Reading a minibinder interface one variant at a time

The surface this binder covers, on a DNA repair protein, is made of a helix, a short strand and the loops next to them. Acidic side chains line much of the helix, with nonpolar and aromatic ones among them, while the loop leading into the strand offers an arginine and exposed backbone. The binder is a 94-residue minibinder that lays its third helix across this patch. All structures and outcomes here are computed predictions, not laboratory measurements.

The target sequence is: MKNLMEYKGYLGSVEYSEEDDCLLGKIQGIRSLISYEGQTVQELKNDFHAAVDEYLEHCDEVKKEPEKPFKGGFNVRINPELHRAAYVFAQQHETSLNNFVAEAIEEKIKKEKKSA

The starting binder is: SNVPYFIAVFLGIVALRLKEIRKGVEEGLSEKETLKKANKVFDKEFAKFEEEVREEYKDDEDVTDDDLDLLFFNLSFAAKRGGIKVARKLKAAR

In silico complex, binder last:
Amino acid sequence: MKNLMEYKGYLGSVEYSEEDDCLLGKIQGIRSLISYEGQTVQELKNDFHAAVDEYLEHCDEVKKEPEKPFKGGFNVRINPELHRAAYVFAQQHETSLNNFVAEAIEEKIKKEKKSA
Amino acid sequence: SNVPYFIAVFLGIVALRLKEIRKGVEEGLSEKETLKKANKVFDKEFAKFEEEVREEYKDDEDVTDDDLDLLFFNLSFAAKRGGIKVARKLKAAR
Repeated sequence: MKNLMEYKGYLGSVEYSEEDDCLLGKIQGIRSLISYEGQTVQELKNDFHAAVDEYLEHCDEVKKEPEKPFKGGFNVRINPELHRAAYVFAQQHETSLNNFVAEAIEEKIKKEKKSA
Repeated sequence: SNVPYFIAVFLGIVALRLKEIRKGVEEGLSEKETLKKANKVFDKEFAKFEEEVREEYKDDEDVTDDDLDLLFFNLSFAAKRGGIKVARKLKAAR
């Protein structure tokens, strides 16, 4: 879970596959399925970089805009009462629900980073 | 359902691409030249496959064009990336 590699703005997971007796990974945060593998950490990193480069090249070849992970939009489902309360507080503070939620997420992350 | 048929057709196209890769390596072509030739053959057959799949699901309200675009991208990328690894293994064995 906390073993993420980063290359050219893409995040890649790392896990061990007992079935295949190798390290495996997948690019996170995009719809496309892009995986990589290696017998060593270095081989895995090299294959991750290659996978990203090949993805970008393939996108260019097929005239597709590369997906960018984490564009800032996502769907959440929260308790209806909490939803109403957030909307009311945002209105009372002359801000949008979206802006209120964005600030709350930022504050939560900052708080958790200080506690780590 | 025609899913087993389409799987067989796709695997046949992958096998055809691998045959072209093996041929290029045997002829002493560079990796770039080998993959370029193999991709030309692959792209031609894959376009026919795409057309056939789109026709099969044209009236299926649960399958969007975006869903098919993602499917075709994933299939073609996986096939081409796998072929790169095969080409390198074949050249290393020489």

Along the binder's third helix, D66, L70 and N74 face the target loop from R31 to L33. F73 and L77's starting counterpart, F77, lie against the target helix around Y55 and H58, with S76 and K80 beside H58. Farther along, binder R81, I84 and K85 meet the acidic region formed by target E37, D47 and E54. Each variant is compared with the working design, the best one found up to that point. Changed residues always belong to the binder.

What happens with N74→D/A87→L? N74 donates or accepts a hydrogen bond at the backbone of target L33, and A87 has no lasting contact with the target. The pair is predicted to boost binding, and both changes enter the working design. D74 keeps the L33 bond while also hydrogen bonding to and resting against target S32. Binder L70 now reaches S32 too, although K85 loses its salt bridge to target E37. L87 stays clear of the target. A carboxylate is a good hydrogen bond acceptor for a serine-bearing loop, which makes D74 the likelier contributor, but the two changes are not separated here.

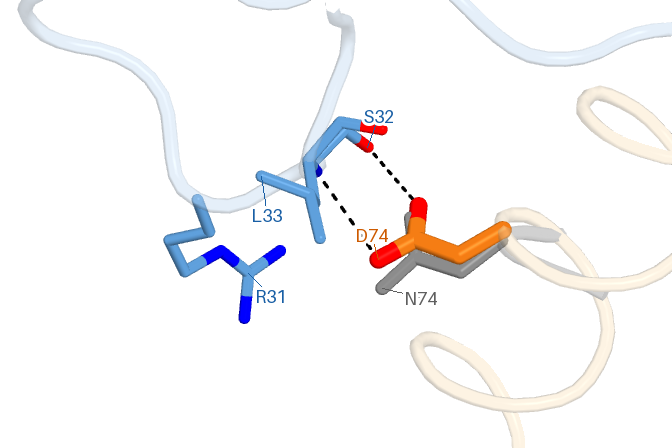
N74→D beside target R31, S32 and L33, with the old side chain in gray, the new one in orange and target residues in blue. These views use one predicted model apiece and draw its polar contacts as dashes; the text follows the consensus of the predictions, so the two can differ.

How does F77→L fare? The phenylalanine sits in the middle of the interface, against target I34, E54, Y55 and H58. Leucine is predicted to bind better, so it is carried forward. It touches the same target residues, while binder R81 gains packing against E54 and F73 lets go of S32. A smaller, more flexible nonpolar side chain may fill this site more comfortably than a rigid ring, letting its neighbors settle.

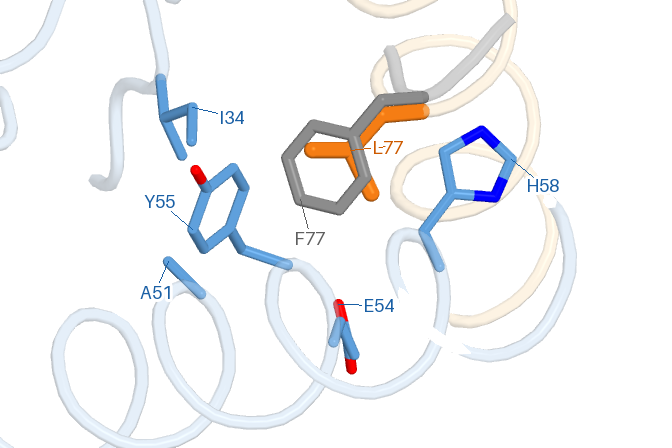
F77→L among target I34, A51, E54, Y55 and H58.

What about D66→A/F73→L/R81→K? D66 pairs with target R31, and F73 lies across Y55, H58, C59, V62 and K64. R81 forms salt bridges with D47 and E54, rests on A51 and E54, and hydrogen bonds to the backbone of S35. This variant is predicted to diminish binding sharply and is dropped. Its placement on the target is too uncertain for contacts to be read. Losing a charge, a broad ring and arginine's branched hydrogen bonding group could each matter, and the blame cannot be divided.

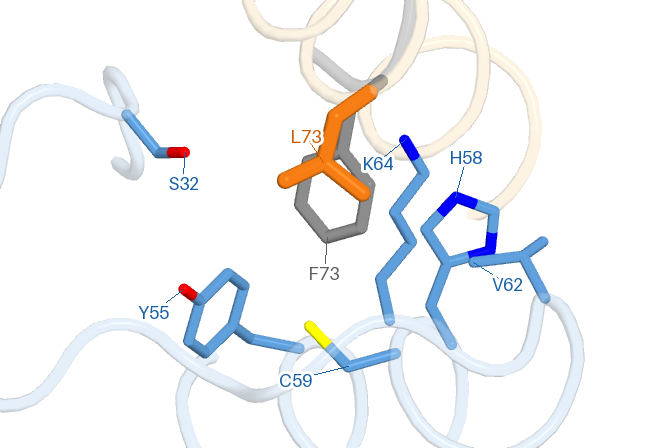
F73→L with target S32, Y55, H58, C59, V62 and K64.

Does I84→R make a difference? I84 leans on the side chain of target E54. The change is predicted to be neutral, and the working design keeps isoleucine. Arginine preserves the packing and adds salt bridges to E54 and E57. Exposed ion pairs often repay little more than the cost of shedding water and restraining a long side chain, which may be why the added contacts bring no clear gain.

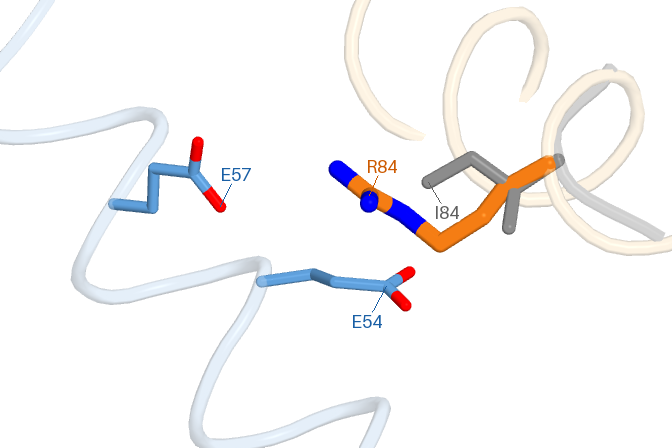
I84→R next to target E54 and E57.

And D66→E, which lengthens the acid that pairs with target R31? Predicted binding is essentially unchanged, so aspartate stays. E66 makes no persistent contact with the target. Since the salt bridge disappears without an evident penalty, it probably contributes little at this edge of the interface.

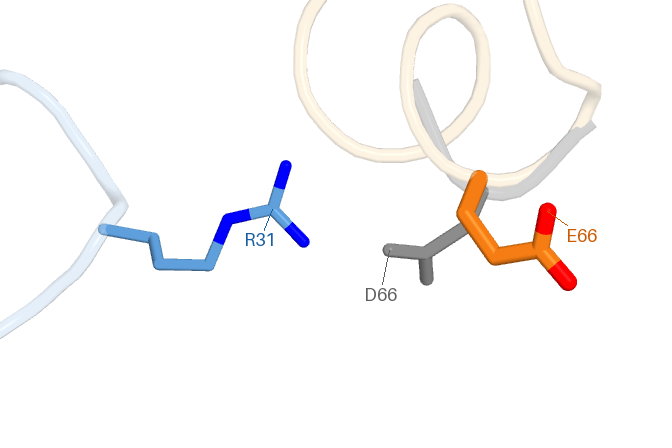
D66→E near target R31.

What follows from L70→I/L77→V/K85→M? L70 rests on target R31 and S32, L77 occupies the site between I34 and the target helix, and K85 pairs with D47. The combination is computed to be strongly unfavorable and is not kept. No reliable bound arrangement emerges. Isoleucine and valine branch close to the backbone and suit a helix less well than leucine, valine has a shorter reach, and methionine cannot form a salt bridge. Any of these might be responsible.

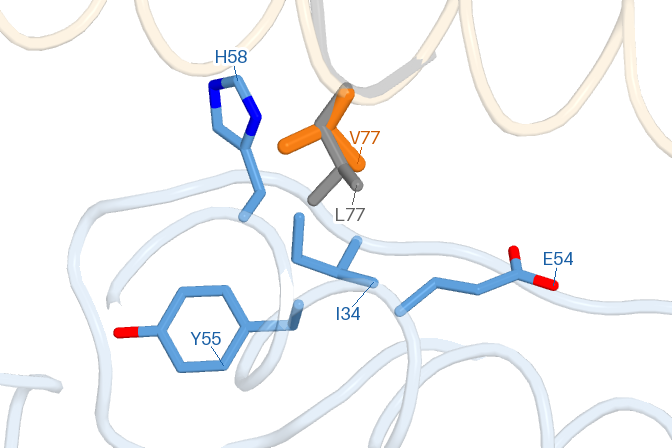
L77→V facing target I34, E54, Y55 and H58.

How does the binder respond to L70→P/F73→T? These replace the leucine on target R31 and S32 and the ring that spans the stretch from Y55 to K64. The variant is predicted to bind far worse, leaving the working design as it was. The complex cannot be modelled with confidence. Proline tends to disrupt a helix and threonine covers much less surface than phenylalanine, so both are plausible causes.

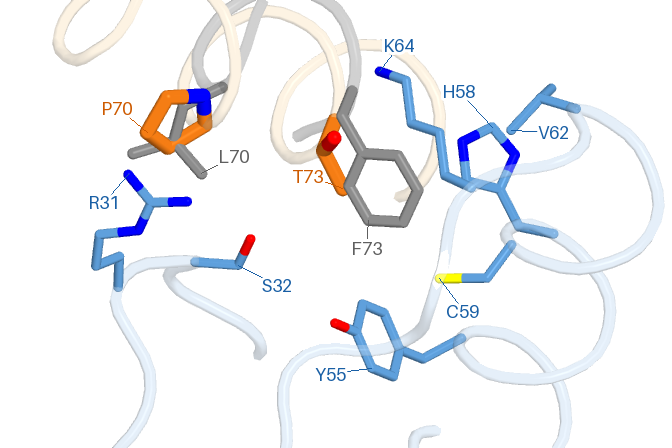
L70→P/F73→T with target R31, S32, Y55, H58, C59, V62 and K64.

What is the effect of I84→V/K85→Y? Here I84 lies against target E54, and K85 forms its salt bridge with D47. The pair is predicted to be deleterious and is set aside. V84 only grazes E54, and Y85 finds no stable partner. Shortening one side chain and removing the other's charge probably loosens this end of the helix from the acidic region, though their shares are unknown.

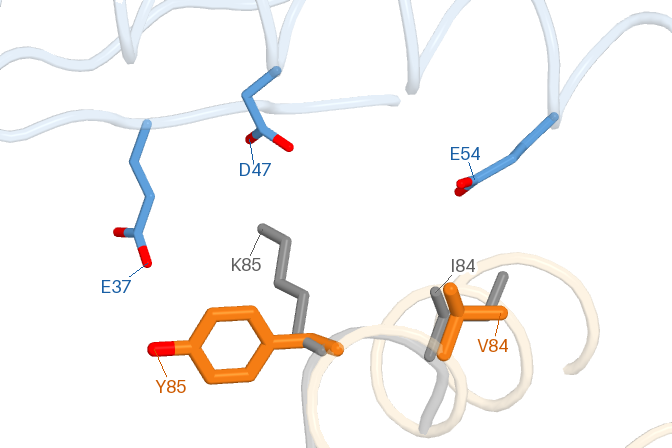
I84→V/K85→Y near target E37, D47 and E54.

Where does P4→G/R17→S/I84→R lead? P4 and R17 are in the binder's first helix and make no sustained contact with the target, while I84 rests on E54. Together the changes are predicted to be beneficial, and all three join the working design. R84 packs against E54 and forms a salt bridge with it, while G4 and S17 remain out of contact. Because I84→R alone was predicted to be neutral, the contacts do not explain the gain. The first-helix changes may act through the binder's own fold, on their own or together with R84.

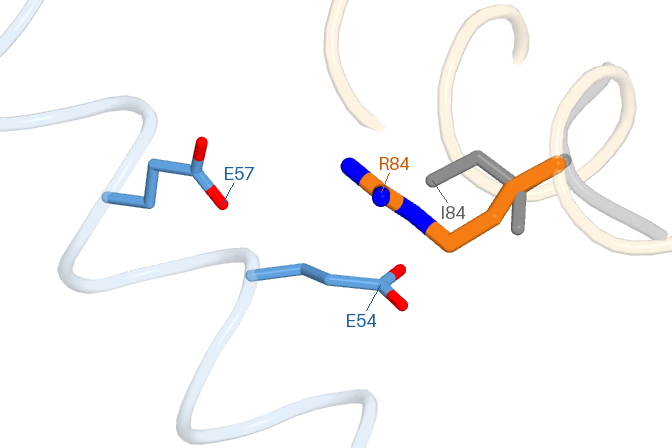
I84→R alongside target E54 and E57.

What comes of F73→L/L77→E? Both original side chains lie on target Y55 and H58, with F73 extending toward V62 and L77 toward I34 and E54. This is predicted to diminish binding greatly, and neither change is retained. The model gives no dependable position for the binder. Glutamate would bring a negative charge into a largely nonpolar site beside target E54, and leucine would cover less than the F73 ring. Either could undermine the center of the interface.

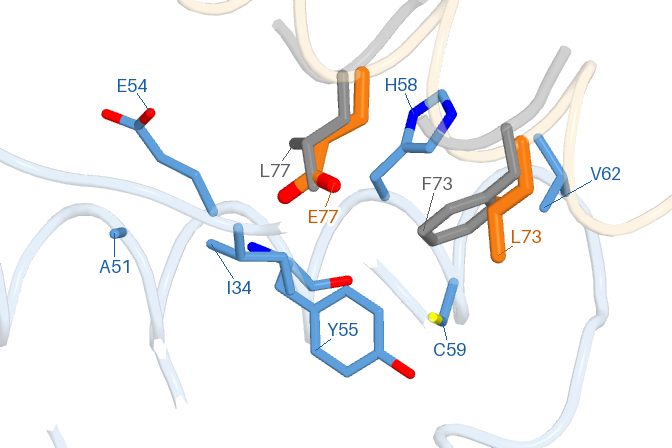
F73→L/L77→E with target I34, A51, E54, Y55, H58, C59 and V62.

How about L70→I/F73→Y/R81→I? L70 contacts the target loop, F73 covers the end of the target helix, and R81 pairs with D47 and E54 while lying on A51. The variant is computed to be highly unfavorable and is discarded. Again the docking is too doubtful to interpret. Isoleucine at 81 cannot replace the salt bridges, and tyrosine's hydroxyl may be awkward to accommodate at 73, but this result does not show that tyrosine would be harmful alone.

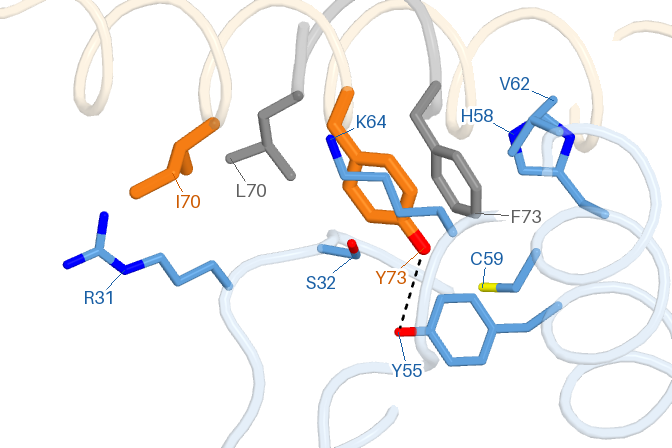
L70→I/F73→Y beside target R31, S32, Y55, H58, C59, V62 and K64.

What does L77→H do by itself? The leucine touches target I34, E54, Y55 and H58. Histidine is predicted to bind much worse, so leucine remains. H77 still meets E54, Y55 and H58 but loses I34, and binder R81 no longer packs against E54. The site seems to favor a nonpolar side chain that reaches I34, as both phenylalanine and leucine do and this polar ring does not.

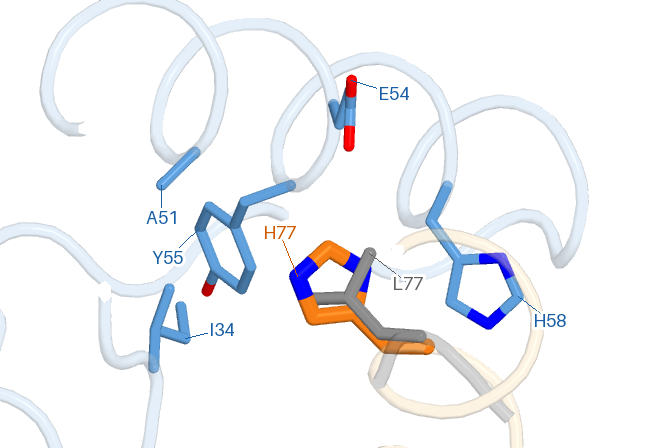
L77→H among target I34, A51, E54, Y55 and H58.

And what of D74→P? D74 rests against target S32 and hydrogen bonds to both that residue and the L33 backbone. The change is predicted to be severely deleterious and is rejected. P74 merely brushes L33, binder L70 loses S32, and a new salt bridge from binder K80 to target E61 does not make up the difference. Proline cannot make aspartate's hydrogen bonds and may also bend the helix, so lost contacts and distortion could both contribute.

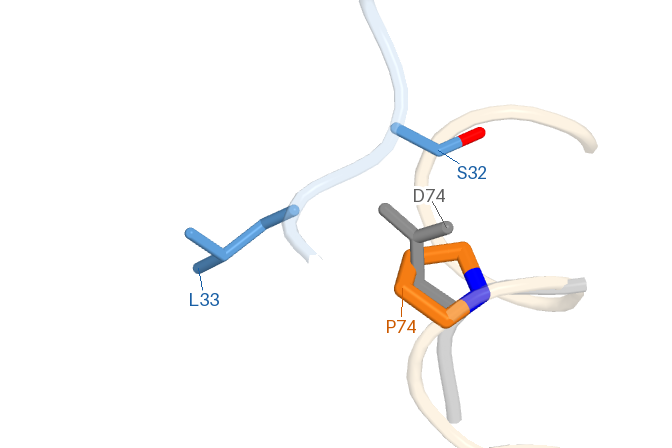
D74→P next to target S32 and L33.

Does V86→I matter? V86 belongs to the third helix but has no consistent contact with the target. The effect on predicted binding is negligible, and valine is kept. I86 does not engage the target either, as might be expected from a small extension to a side chain outside the interface.

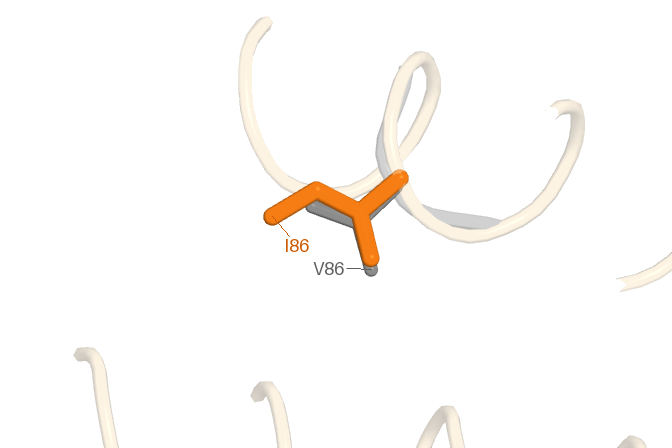
V86→I, with no target residue close enough to be drawn.

What happens with D66→E/L70→D/D74→Q? All three face the target loop: D66 pairs with R31, L70 lies on R31 and S32, and D74 hydrogen bonds to S32 and L33. The set is predicted to bind far worse and is not adopted. E66 and D70 each form a salt bridge with R31, but the leucine's packing is gone and Q74 makes only glancing contact with S32 and L33. Since D66→E alone was predicted to be neutral, suspicion falls on the other two. More charge pairing at R31 apparently cannot replace a close fit to the loop.

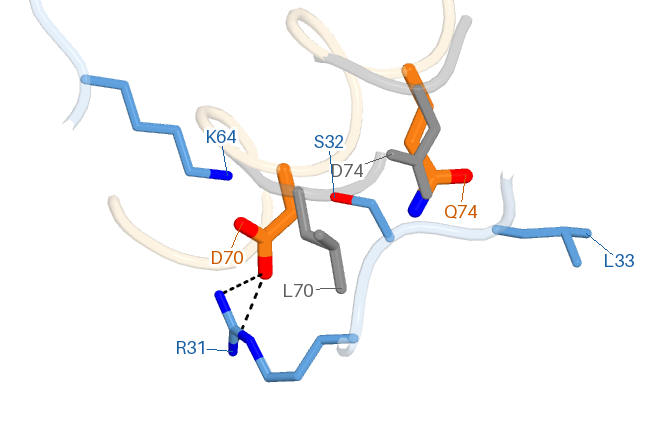
L70→D/D74→Q with target R31, S32, L33 and K64.

How does L70→F/S76→F/R81→Q turn out? L70 sits on target R31 and S32, S76 hydrogen bonds to H58, and R81 links D47 and E54 while packing on A51. A large loss of binding is predicted, so the working design stands. No trustworthy complex is obtained. The new rings may crowd the interface, and the variant also gives up the serine hydroxyl and the arginine charge. These effects cannot be told apart.

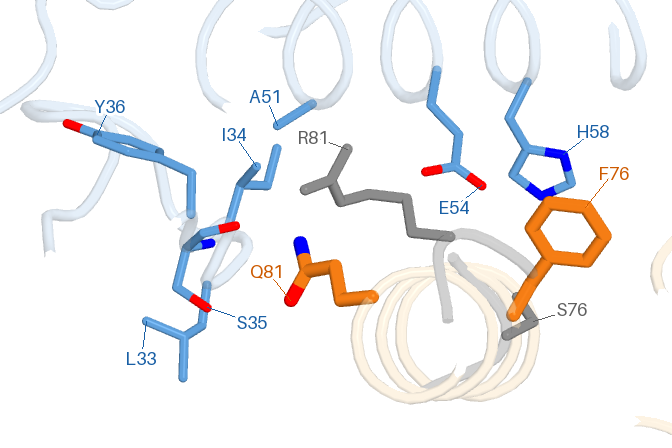
S76→F/R81→Q near target L33, I34, S35, Y36, A51, E54 and H58.

What if G4→P/D74→N/R84→I returns these positions to their starting residues? G4 is away from the target, D74 bonds to S32 and L33, and R84 packs and pairs with E54. The reversal is computed to be strongly unfavorable and is not kept. N74 holds only the L33 backbone bond, I84 packs on E54 without a salt bridge, and P4 makes no steady contact. Binder F73 regains S32, while L77 loses E54. The result is consistent with a useful role for the D74 bond to S32, though it does not isolate that role.

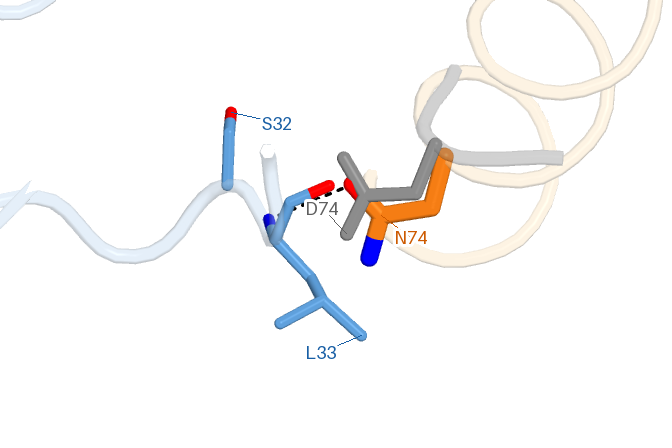
D74→N beside target S32 and L33.

The best design overall carries P4→G/R17→S/N74→D/F77→L/I84→R/A87→L. It is predicted to bind far better than the starting binder, and its interface is modelled with confidence.

Its sequence is: SNVGYFIAVFLGIVALSLKEIRKGVEEGLSEKETLKKANKVFDKEFAKFEEEVREEYKDDEDVTDDDLDLLFFDLSLAAKRGGRKVLRKLKAAR

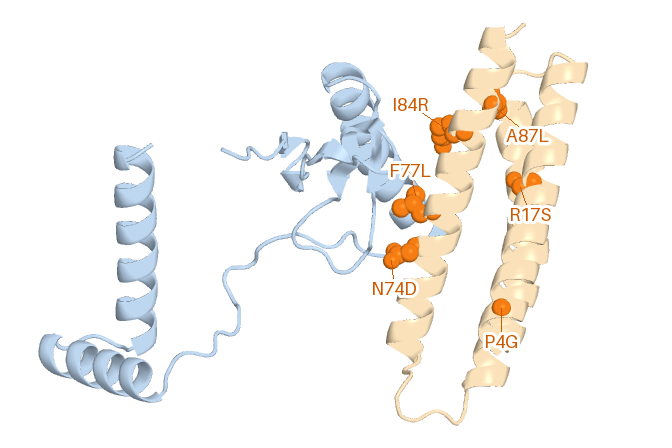
The whole final complex, with the target in pale blue, the binder in pale orange and side chains that differ from the start as orange spheres.

For this target, the predictions favor an unbroken helix with a nonpolar center and polar anchors on either side. Position 77 gives the clearest lesson: leucine, reaching target I34, Y55 and H58, is preferred to phenylalanine and strongly preferred to histidine. Beside it, F73 covers the end of the target helix and S76 hydrogen bonds to H58. At the loop, the favored pairing is leucine at 70 for packing and aspartate at 74 for hydrogen bonds to S32 and the L33 backbone. At the acidic end, R81 and K85 supply positive charge to D47 and E54, and either isoleucine or arginine can rest on E54 from position 84. The case for keeping L70, F73, S76, R81 and K85 is less direct, because each was replaced only alongside other changes.

The predictions tolerate a conservative swap at 66 or 86. They argue against proline in the contacting helix, polar side chains at 77, and stripping positive charge from the acidic end. They also give little reason to chase exposed salt bridges, especially at the expense of close packing or the hydrogen bonds to the loop.